# A minibinder for 4-hydroxybenzoyl-CoA thioesterase

The target is 4-hydroxybenzoyl-CoA thioesterase from Bacillaceae: MNKIDYQFKVNFGDTDAAGIVFYPNYYRWMDQATHHFFTTLGFPTSTLIRDEKVGTPIIESKCNFKFPLFFDDEVTIESTMTEMKEKVFTIEHVFLKDGNKIAGGYEVRAWCDISGERPKAIAIPNEVRDAVEKMKLIAQS

The starting binder is: MSELEKILEKKGVDVDELAQMPDTDEQLELILDTAFGDMEPGDKFEVQLIRKDKNGNVLERFIVEISLRYDEDGDLEMEMRRRDLDPFSLN

Predicted structure:
Amino acid sequence: MNKIDYQFKVNFGDTDAAGIVFYPNYYRWMDQATHHFFTTLGFPTSTLIRDEKVGTPIIESKCNFKFPLFFDDEVTIESTMTEMKEKVFTIEHVFLKDGNKIAGGYEVRAWCDISGERPKAIAIPNEVRDAVEKMKLIAQS
Amino acid sequence: MSELEKILEKKGVDVDELAQMPDTDEQLELILDTAFGDMEPGDKFEVQLIRKDKNGNVLERFIVEISLRYDEDGDLEMEMRRRDLDPFSLN
Repeated sequence: MNKIDYQFKVNFGDTDAAGIVFYPNYYRWMDQATHHFFTTLGFPTSTLIRDEKVGTPIIESKCNFKFPLFFDDEVTIESTMTEMKEKVFTIEHVFLKDGNKIAGGYEVRAWCDISGERPKAIAIPNEVRDAVEKMKLIAQS
Repeated sequence: MSELEKILEKKGVDVDELAQMPDTDEQLELILDTAFGDMEPGDKFEVQLIRKDKNGNVLERFIVEISLRYDEDGDLEMEMRRRDLDPFSLN
């Protein structure tokens, strides 16, 4: 199964007075990891919004917090596209510190036309599907 | 008034303004940032958001649900869901 890595360092502003990360920040980091995933695939979110009038809003997300993160921790999020339906996809995220899983979750998102007055779910383009499949084949080789 | 709506109002978040935010992921993040500190394991909160055009016509209605619980291993787990009350086709 192919993975795309997003790396970050916990900043002081991400933590409480004791230096422990506020749990809502995990959602912000999952969102950043998803953006990085699509950038790596060749479909940056900014280009999708600006040129294609496409957004990928979250429908559902879940995060499980196994061990706390602290200020100055270096974290890798390994992200995997685990499901791709006609209009909806799921990306799983595993948070690693020193090679150990400390948290994990997923995002379910829709591929949406945002050009009108309200978002409308549309089919995920074949070129996006093909890019994900190509990444899986390369990782298996 | 839902419990989440009360929390939002108490902390100065105008639910009507929240509903008009164009970036729904930023909208969800603001809800989480505002509400998390008032949640305990076992809590399940929701708020209905109604987005309107400049003339006051309803464009979309959706519910944001957030929950916090201990999973079967004893680890804390947070779940967030956006349910569109109007047509929003899923596979």

Every structure and binding outcome here comes from prediction, and none has been measured.

## The pairing strand and the interface helix

In the presence of L76R and M80F, predicted binding appears greatly diminished, so the starting design remains the baseline. Both changes lie in the binder's third strand, where Leu76 originally rests against target Tyr23 and Phe65 and pairs with the backbone of the latter. Arg76 merely grazes target Lys66, while Phe80 pairs with target Cys63 in place of Ser61. The binder shifts, and its strand seems to slip out of register, perhaps because arginine suits the aromatic patch poorly.

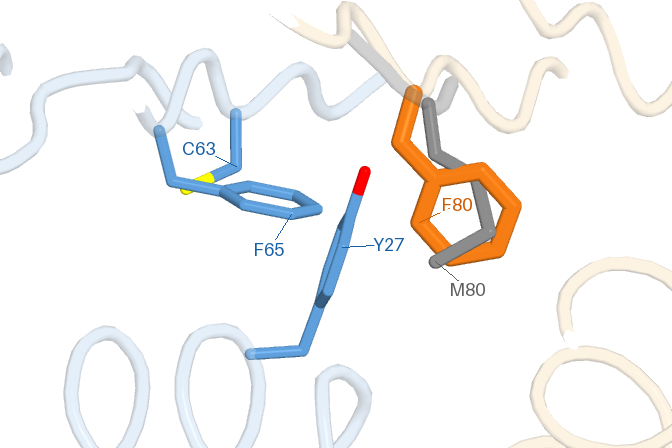
M80F with the old binder laid onto the new pose, showing the old side chain in gray, the new in orange, and target Tyr27, Cys63 and Phe65 in blue. Dashes in these pictures mark polar contacts in a single prediction; only those that persist from model to model count as bonds in the text.

The computed affinity of the variant with T24K, F36V, L76I and F88L sinks far below the baseline. Phe36, on the binder's third helix, covers target Tyr23 and Pro24, whereas the smaller valine hardly reaches Tyr23. Ile76 loses the backbone pairing with target Phe65. Leu88 settles against target Pro119, but the losses around the aromatic patch probably outweigh that contact.

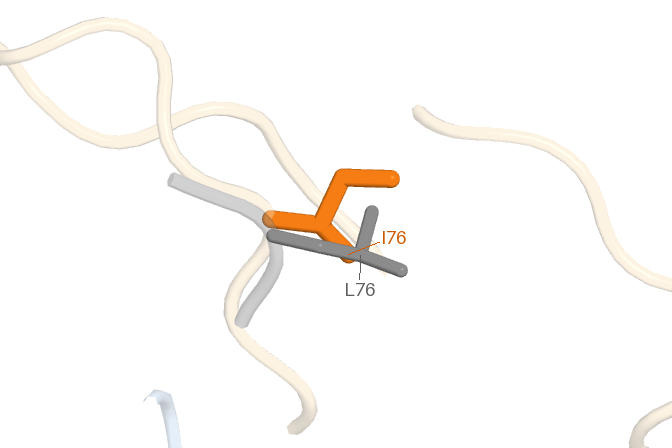
L76I with the old binder laid onto the new pose, and no target residue near enough to draw.

With D25T and D75F in place, the binder is predicted to bind better, and this variant becomes the baseline. On the helix, Thr25 gives up a salt bridge to target Arg109 and a hydrogen bond to the backbone of target Ile58, but it also removes a negative charge beside target Asp31. On the strand, Phe75 still lies against target Lys66, without the salt bridge. Reduced repulsion or added nonpolar packing could explain the gain, and neither change can take the credit alone.

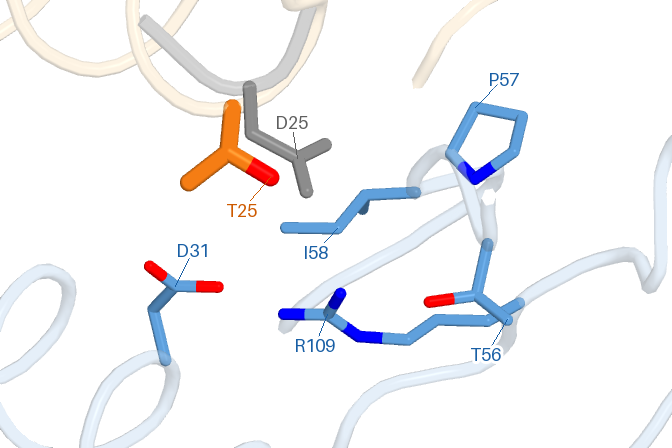
D25T with target Asp31, Thr56, Pro57, Ile58 and Arg109.

The predicted outcome for E9K, R51V, E60D and F75N, compared with the baseline, is a large loss. Binder position 9 has no lasting target contact either way, and Asn75 stays against target Lys66. Val51 loses arginine's hydrogen bond to the backbone of target Glu117, while shortening binder Glu60 removes its contact with target Arg118. A weaker hold on this target loop may contribute.

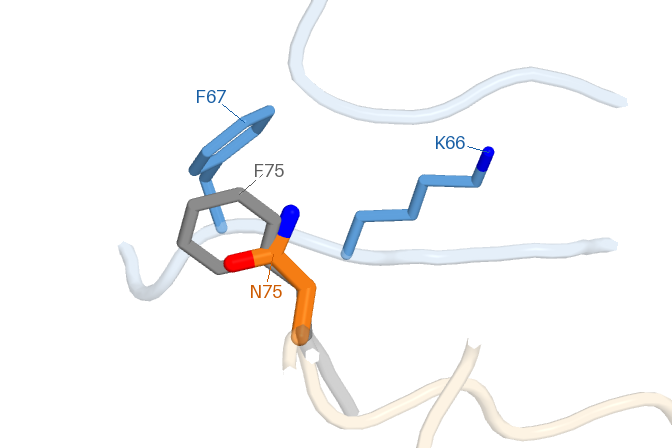
F75N with target Lys66 and Phe67, the old binder laid onto the new pose.

After T24E and L32M, the binder is expected to hold the target more loosely than the baseline does. Both helix positions keep their partners: Glu24 touches target Pro57, and Met32 lies against target Pro24 and Tyr27. The contacts do not explain the loss.

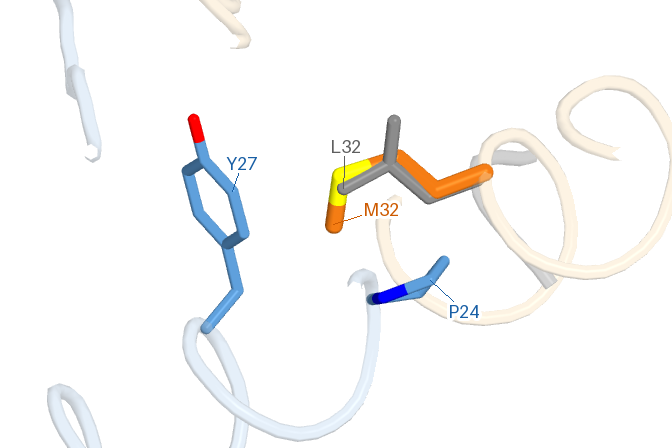
L32M with target Pro24 and Tyr27.

In the presence of M21A, R51V, L59V and F75D, modelled binding appears sharply diminished. In the baseline, binder Arg51 and Leu59 hold the target loop at Glu117 and Arg118, binder Phe75 meets target Lys66, and binder Met21 has no stable partner. The variant cannot be placed reliably on the target, so there are no new contacts from which to assign a cause.

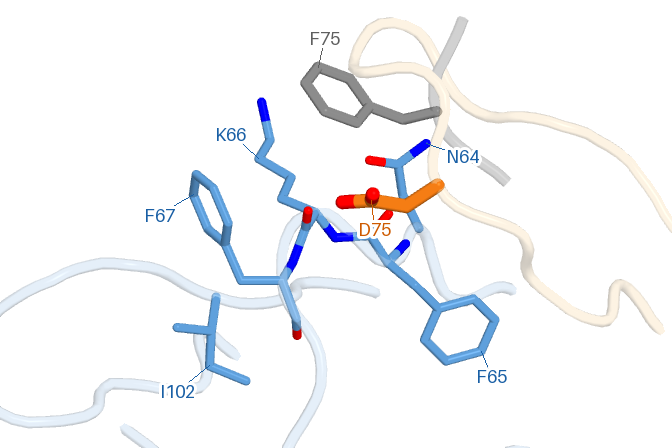
F75D with target Asn64, Phe65, Lys66, Phe67 and Ile102, the variant laid onto the earlier design's pose.

The predicted affinity of the T24L and L76F variant falls far below the baseline. Phe76 keeps leucine's contacts with target Tyr23 and Phe65. On the helix, Leu24 leaves target Pro57 and only brushes Ile58, and binder Leu28 loses its own contact with that isoleucine. Either the new leucine or the bulkier ring may disturb how the helix sits.

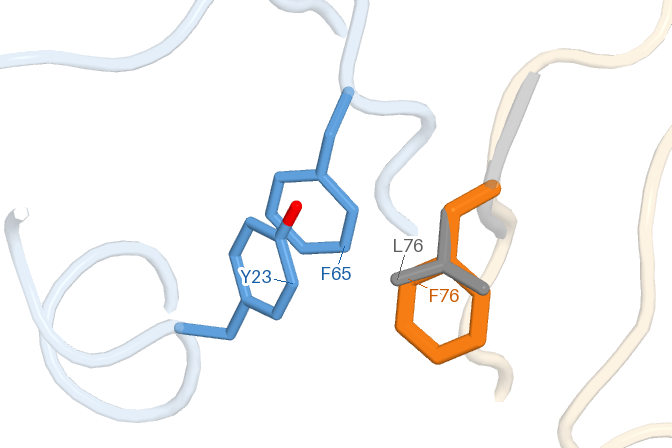
L76F with target Tyr23 and Phe65.

With E29F in place, the binder is predicted to bind better, and the change joins the baseline. Binder Glu29 lies against target Arg28 but puts its negative charge near target Asp31. Phe29 spreads across target Tyr27, Arg28, Asp31 and Ile58, and binder Asp33 now forms a salt bridge with Arg28. This single change probably helps by replacing a repelled charge with a broad packing surface.

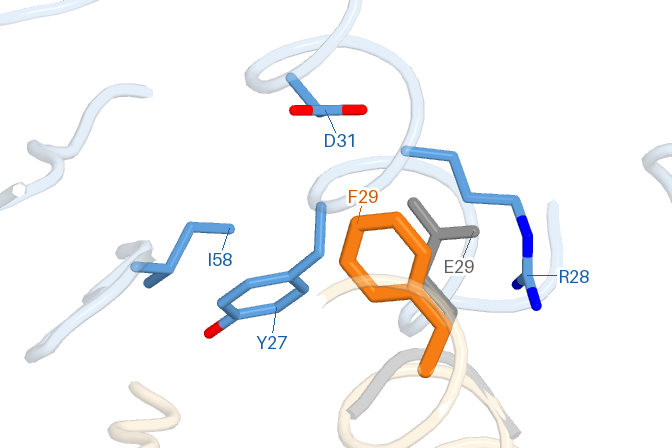
E29F with target Tyr27, Arg28, Asp31 and Ile58.

## Charged side chains and the neighbouring loops

The computed outcome for R51V, F75D, E79R and M80I is a gain over the baseline, and all four are carried forward. Binder Glu79 sits near a like charge, target Glu60, and Arg79 turns that pairing into a salt bridge. Asp75 restores the bridge to target Lys66, Val51 meets target Arg118, and Ile80 keeps the backbone pairing with target Ser61. The charge reversal is an appealing explanation, although it is not isolated. R51V and F75D also appear in the variant that could not be placed, so their company evidently matters.

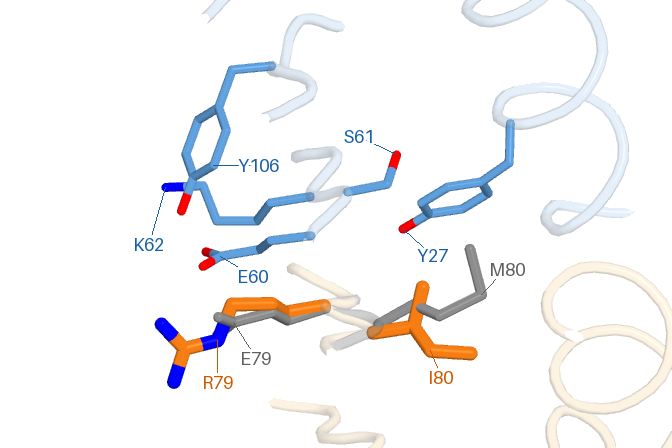
E79R and M80I with target Tyr27, Glu60, Ser61, Lys62 and Tyr106.

After T25D, the binder is expected to hold on about as tightly as the baseline, which keeps Thr25. By now the threonine only skims target Asp31 and Ile58. Aspartate recovers the salt bridge to target Arg109 and the hydrogen bond to Ile58, but again brings negative charge near Asp31. These effects may cancel, which cautions against crediting the earlier gain to D25T alone.

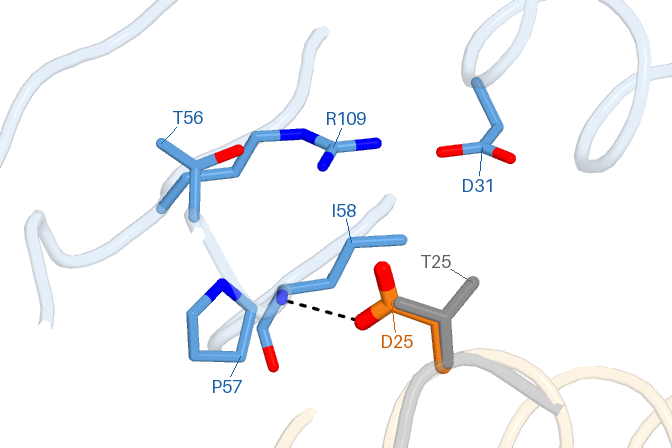
T25D with target Asp31, Thr56, Pro57, Ile58 and Arg109.

In the presence of L28I, F62A, I80R and F88W, predicted binding appears much weaker. Phe88, in the binder's tail, nestles among target Pro57, Ile59, Cys112 and Pro119 and pairs with the backbone of Ala121. Trp88 loses all of this and just reaches target Lys85, perhaps because it is too large for the site. Binder Ile28 and Ala62 make no lasting contact, although Arg80 keeps its strand pairing and touches target Tyr27. The whole binder shifts and its Phe29 loses its packing, so the cause may be shared.

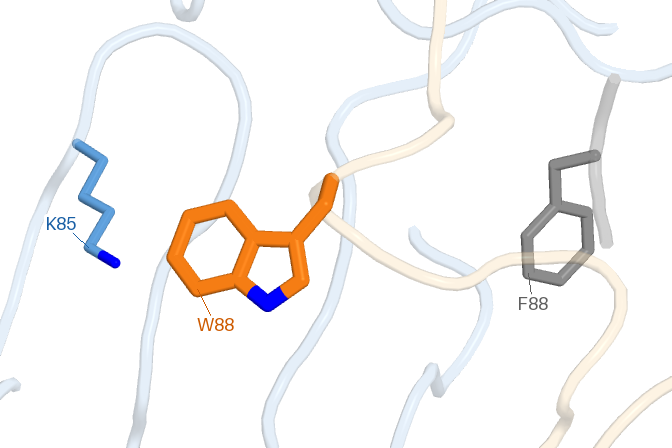
F88W with target Lys85, the old binder laid onto the new pose.

## The aromatic patch and the strand edge

The modelled affinity of the D33E and L76V variant stays about level with the baseline, and neither change is kept. Glu33 preserves the salt bridge to target Arg28 and the contact with Phe22, and adds target Pro24. Val76 touches target Tyr23 and Phe65 with its backbone pairing intact. Each replacement preserves the original chemistry, which may be why the pair is tolerated.

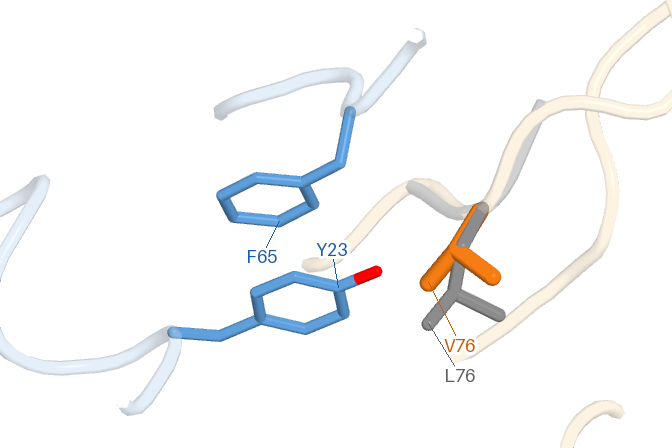
L76V with target Tyr23 and Phe65.

With V51K, L59I, D75F and S89D in place, predicted binding is much the same, and the baseline stands. Binder Lys51 and Ile59 no longer lie against target Arg118, although Ile59 still meets Glu117. Phe75 gives up the salt bridge to target Lys66, and Asp89 loses serine's faint contacts with target Lys120 and Ala121. These contacts seem dispensable in this combination.

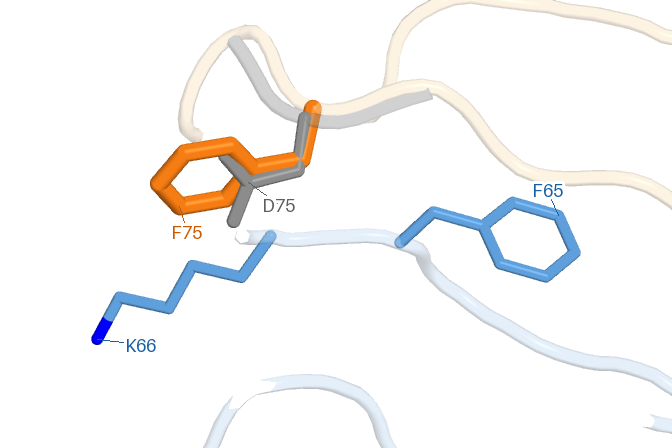
D75F with target Phe65 and Lys66.

The predicted outcome for F29M, D33F, M78I and R79H is a wash, leaving the baseline unchanged. Met29 still covers target Tyr27 and Arg28, while Phe33 trades its salt bridge for wider packing across target Phe22, Pro24 and Asn25. Ile78 retains the backbone pairing with target Cys63, and His79 offers target Glu60 a hydrogen bond in place of a salt bridge. Avoiding an acid at binder positions 29 and 79 may matter more than the exact replacement.

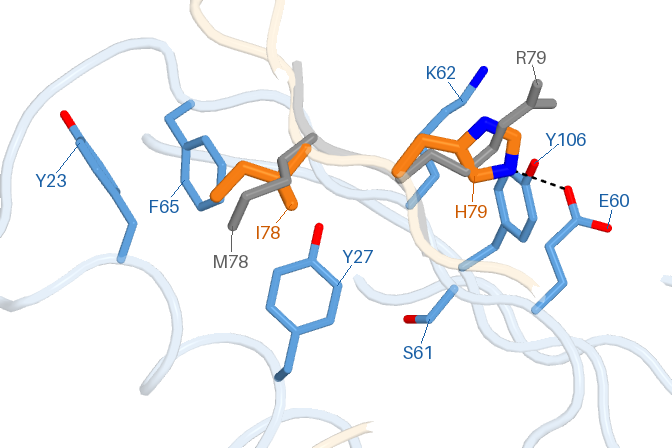
M78I and R79H with target Tyr23, Tyr27, Glu60, Ser61, Lys62, Phe65 and Tyr106.

After E77Q, the binder is expected to hold the target about as tightly as the baseline, which retains Glu77. Glutamine loses the salt bridge to target Lys62 but still rests against it, and keeps the hydrogen bond to target Asn64. The charge at this strand position therefore seems to add little.

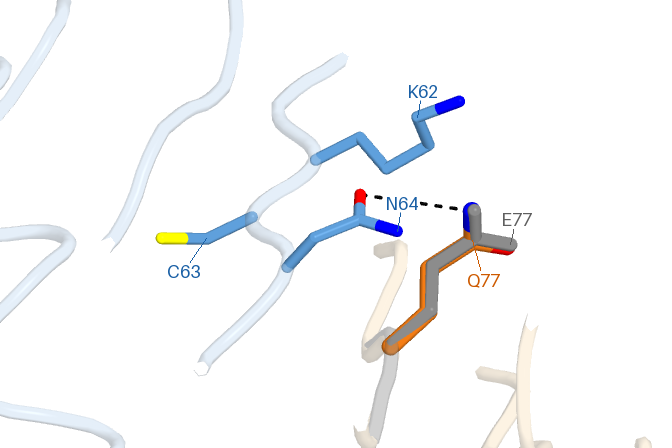
E77Q with target Lys62, Cys63 and Asn64.

## The binder's tail

In the presence of L90A, computed binding appears essentially unaffected, and the change is not kept. Binder Leu90 touches target Val88 and Ala121, and its backbone hydrogen-bonds to target Lys87. Alanine keeps none of these contacts, which suggests that they contribute little.

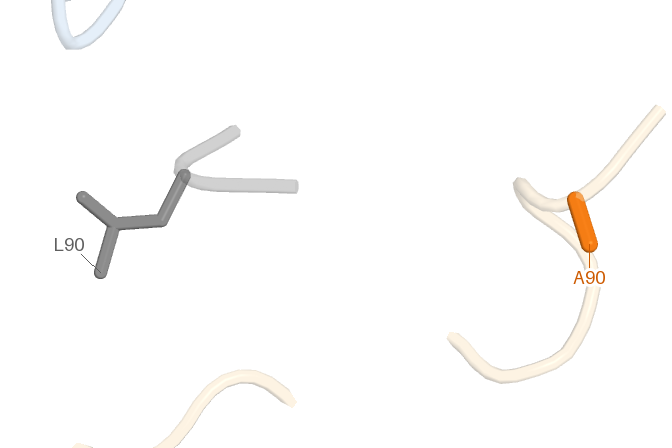
L90A with the old binder laid onto the new pose, and no target residue near enough to draw.

## The interface as a whole

The best design overall differs from the start by D25T, E29F, R51V, E79R and M80I. It is predicted to bind far better, with a confidently modelled interface.

Its sequence is: MSELEKILEKKGVDVDELAQMPDTTEQLFLILDTAFGDMEPGDKFEVQLIVKDKNGNVLERFIVEISLRYDEDGDLEMRIRRRDLDPFSLN

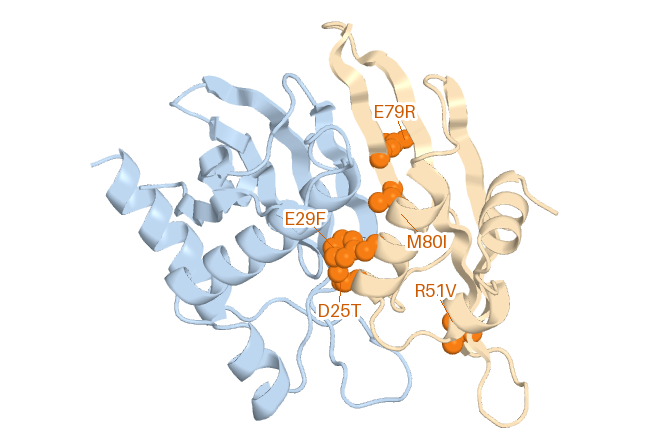
The whole final complex, with the target pale blue, the binder pale orange, and side chains that differ from the start as orange spheres.

The predictions favor a binder strand whose positions 76, 78, 80 and 82 pair with the target backbone at Phe65, Cys63, Ser61 and Ile59. Leucine or valine suits binder position 76, and methionine or isoleucine suits 78 and 80. Position 79 does well with arginine or histidine facing target Glu60, while 77 accepts glutamate or glutamine as a partner for target Asn64.

On the binder's helix, they favor nonpolar side chains: Leu28 against target Ile58, phenylalanine or methionine at 29 over target Tyr27 and Arg28, and Leu32 and Phe36 around target Pro24. In the tail, binder Phe88 fills a nonpolar site and seems worth keeping. Binder positions 25, 33, 75 and 90 allow more freedom.

The predictions argue against acids at binder positions 29 and 79, where they face the target's own negative charges. Arginine, isoleucine or phenylalanine at 76, phenylalanine or arginine at 80, and replacements at 24, 28, 32, 36 or 88 also call for caution. Each appears only in variants predicted to bind worse, though always alongside other changes.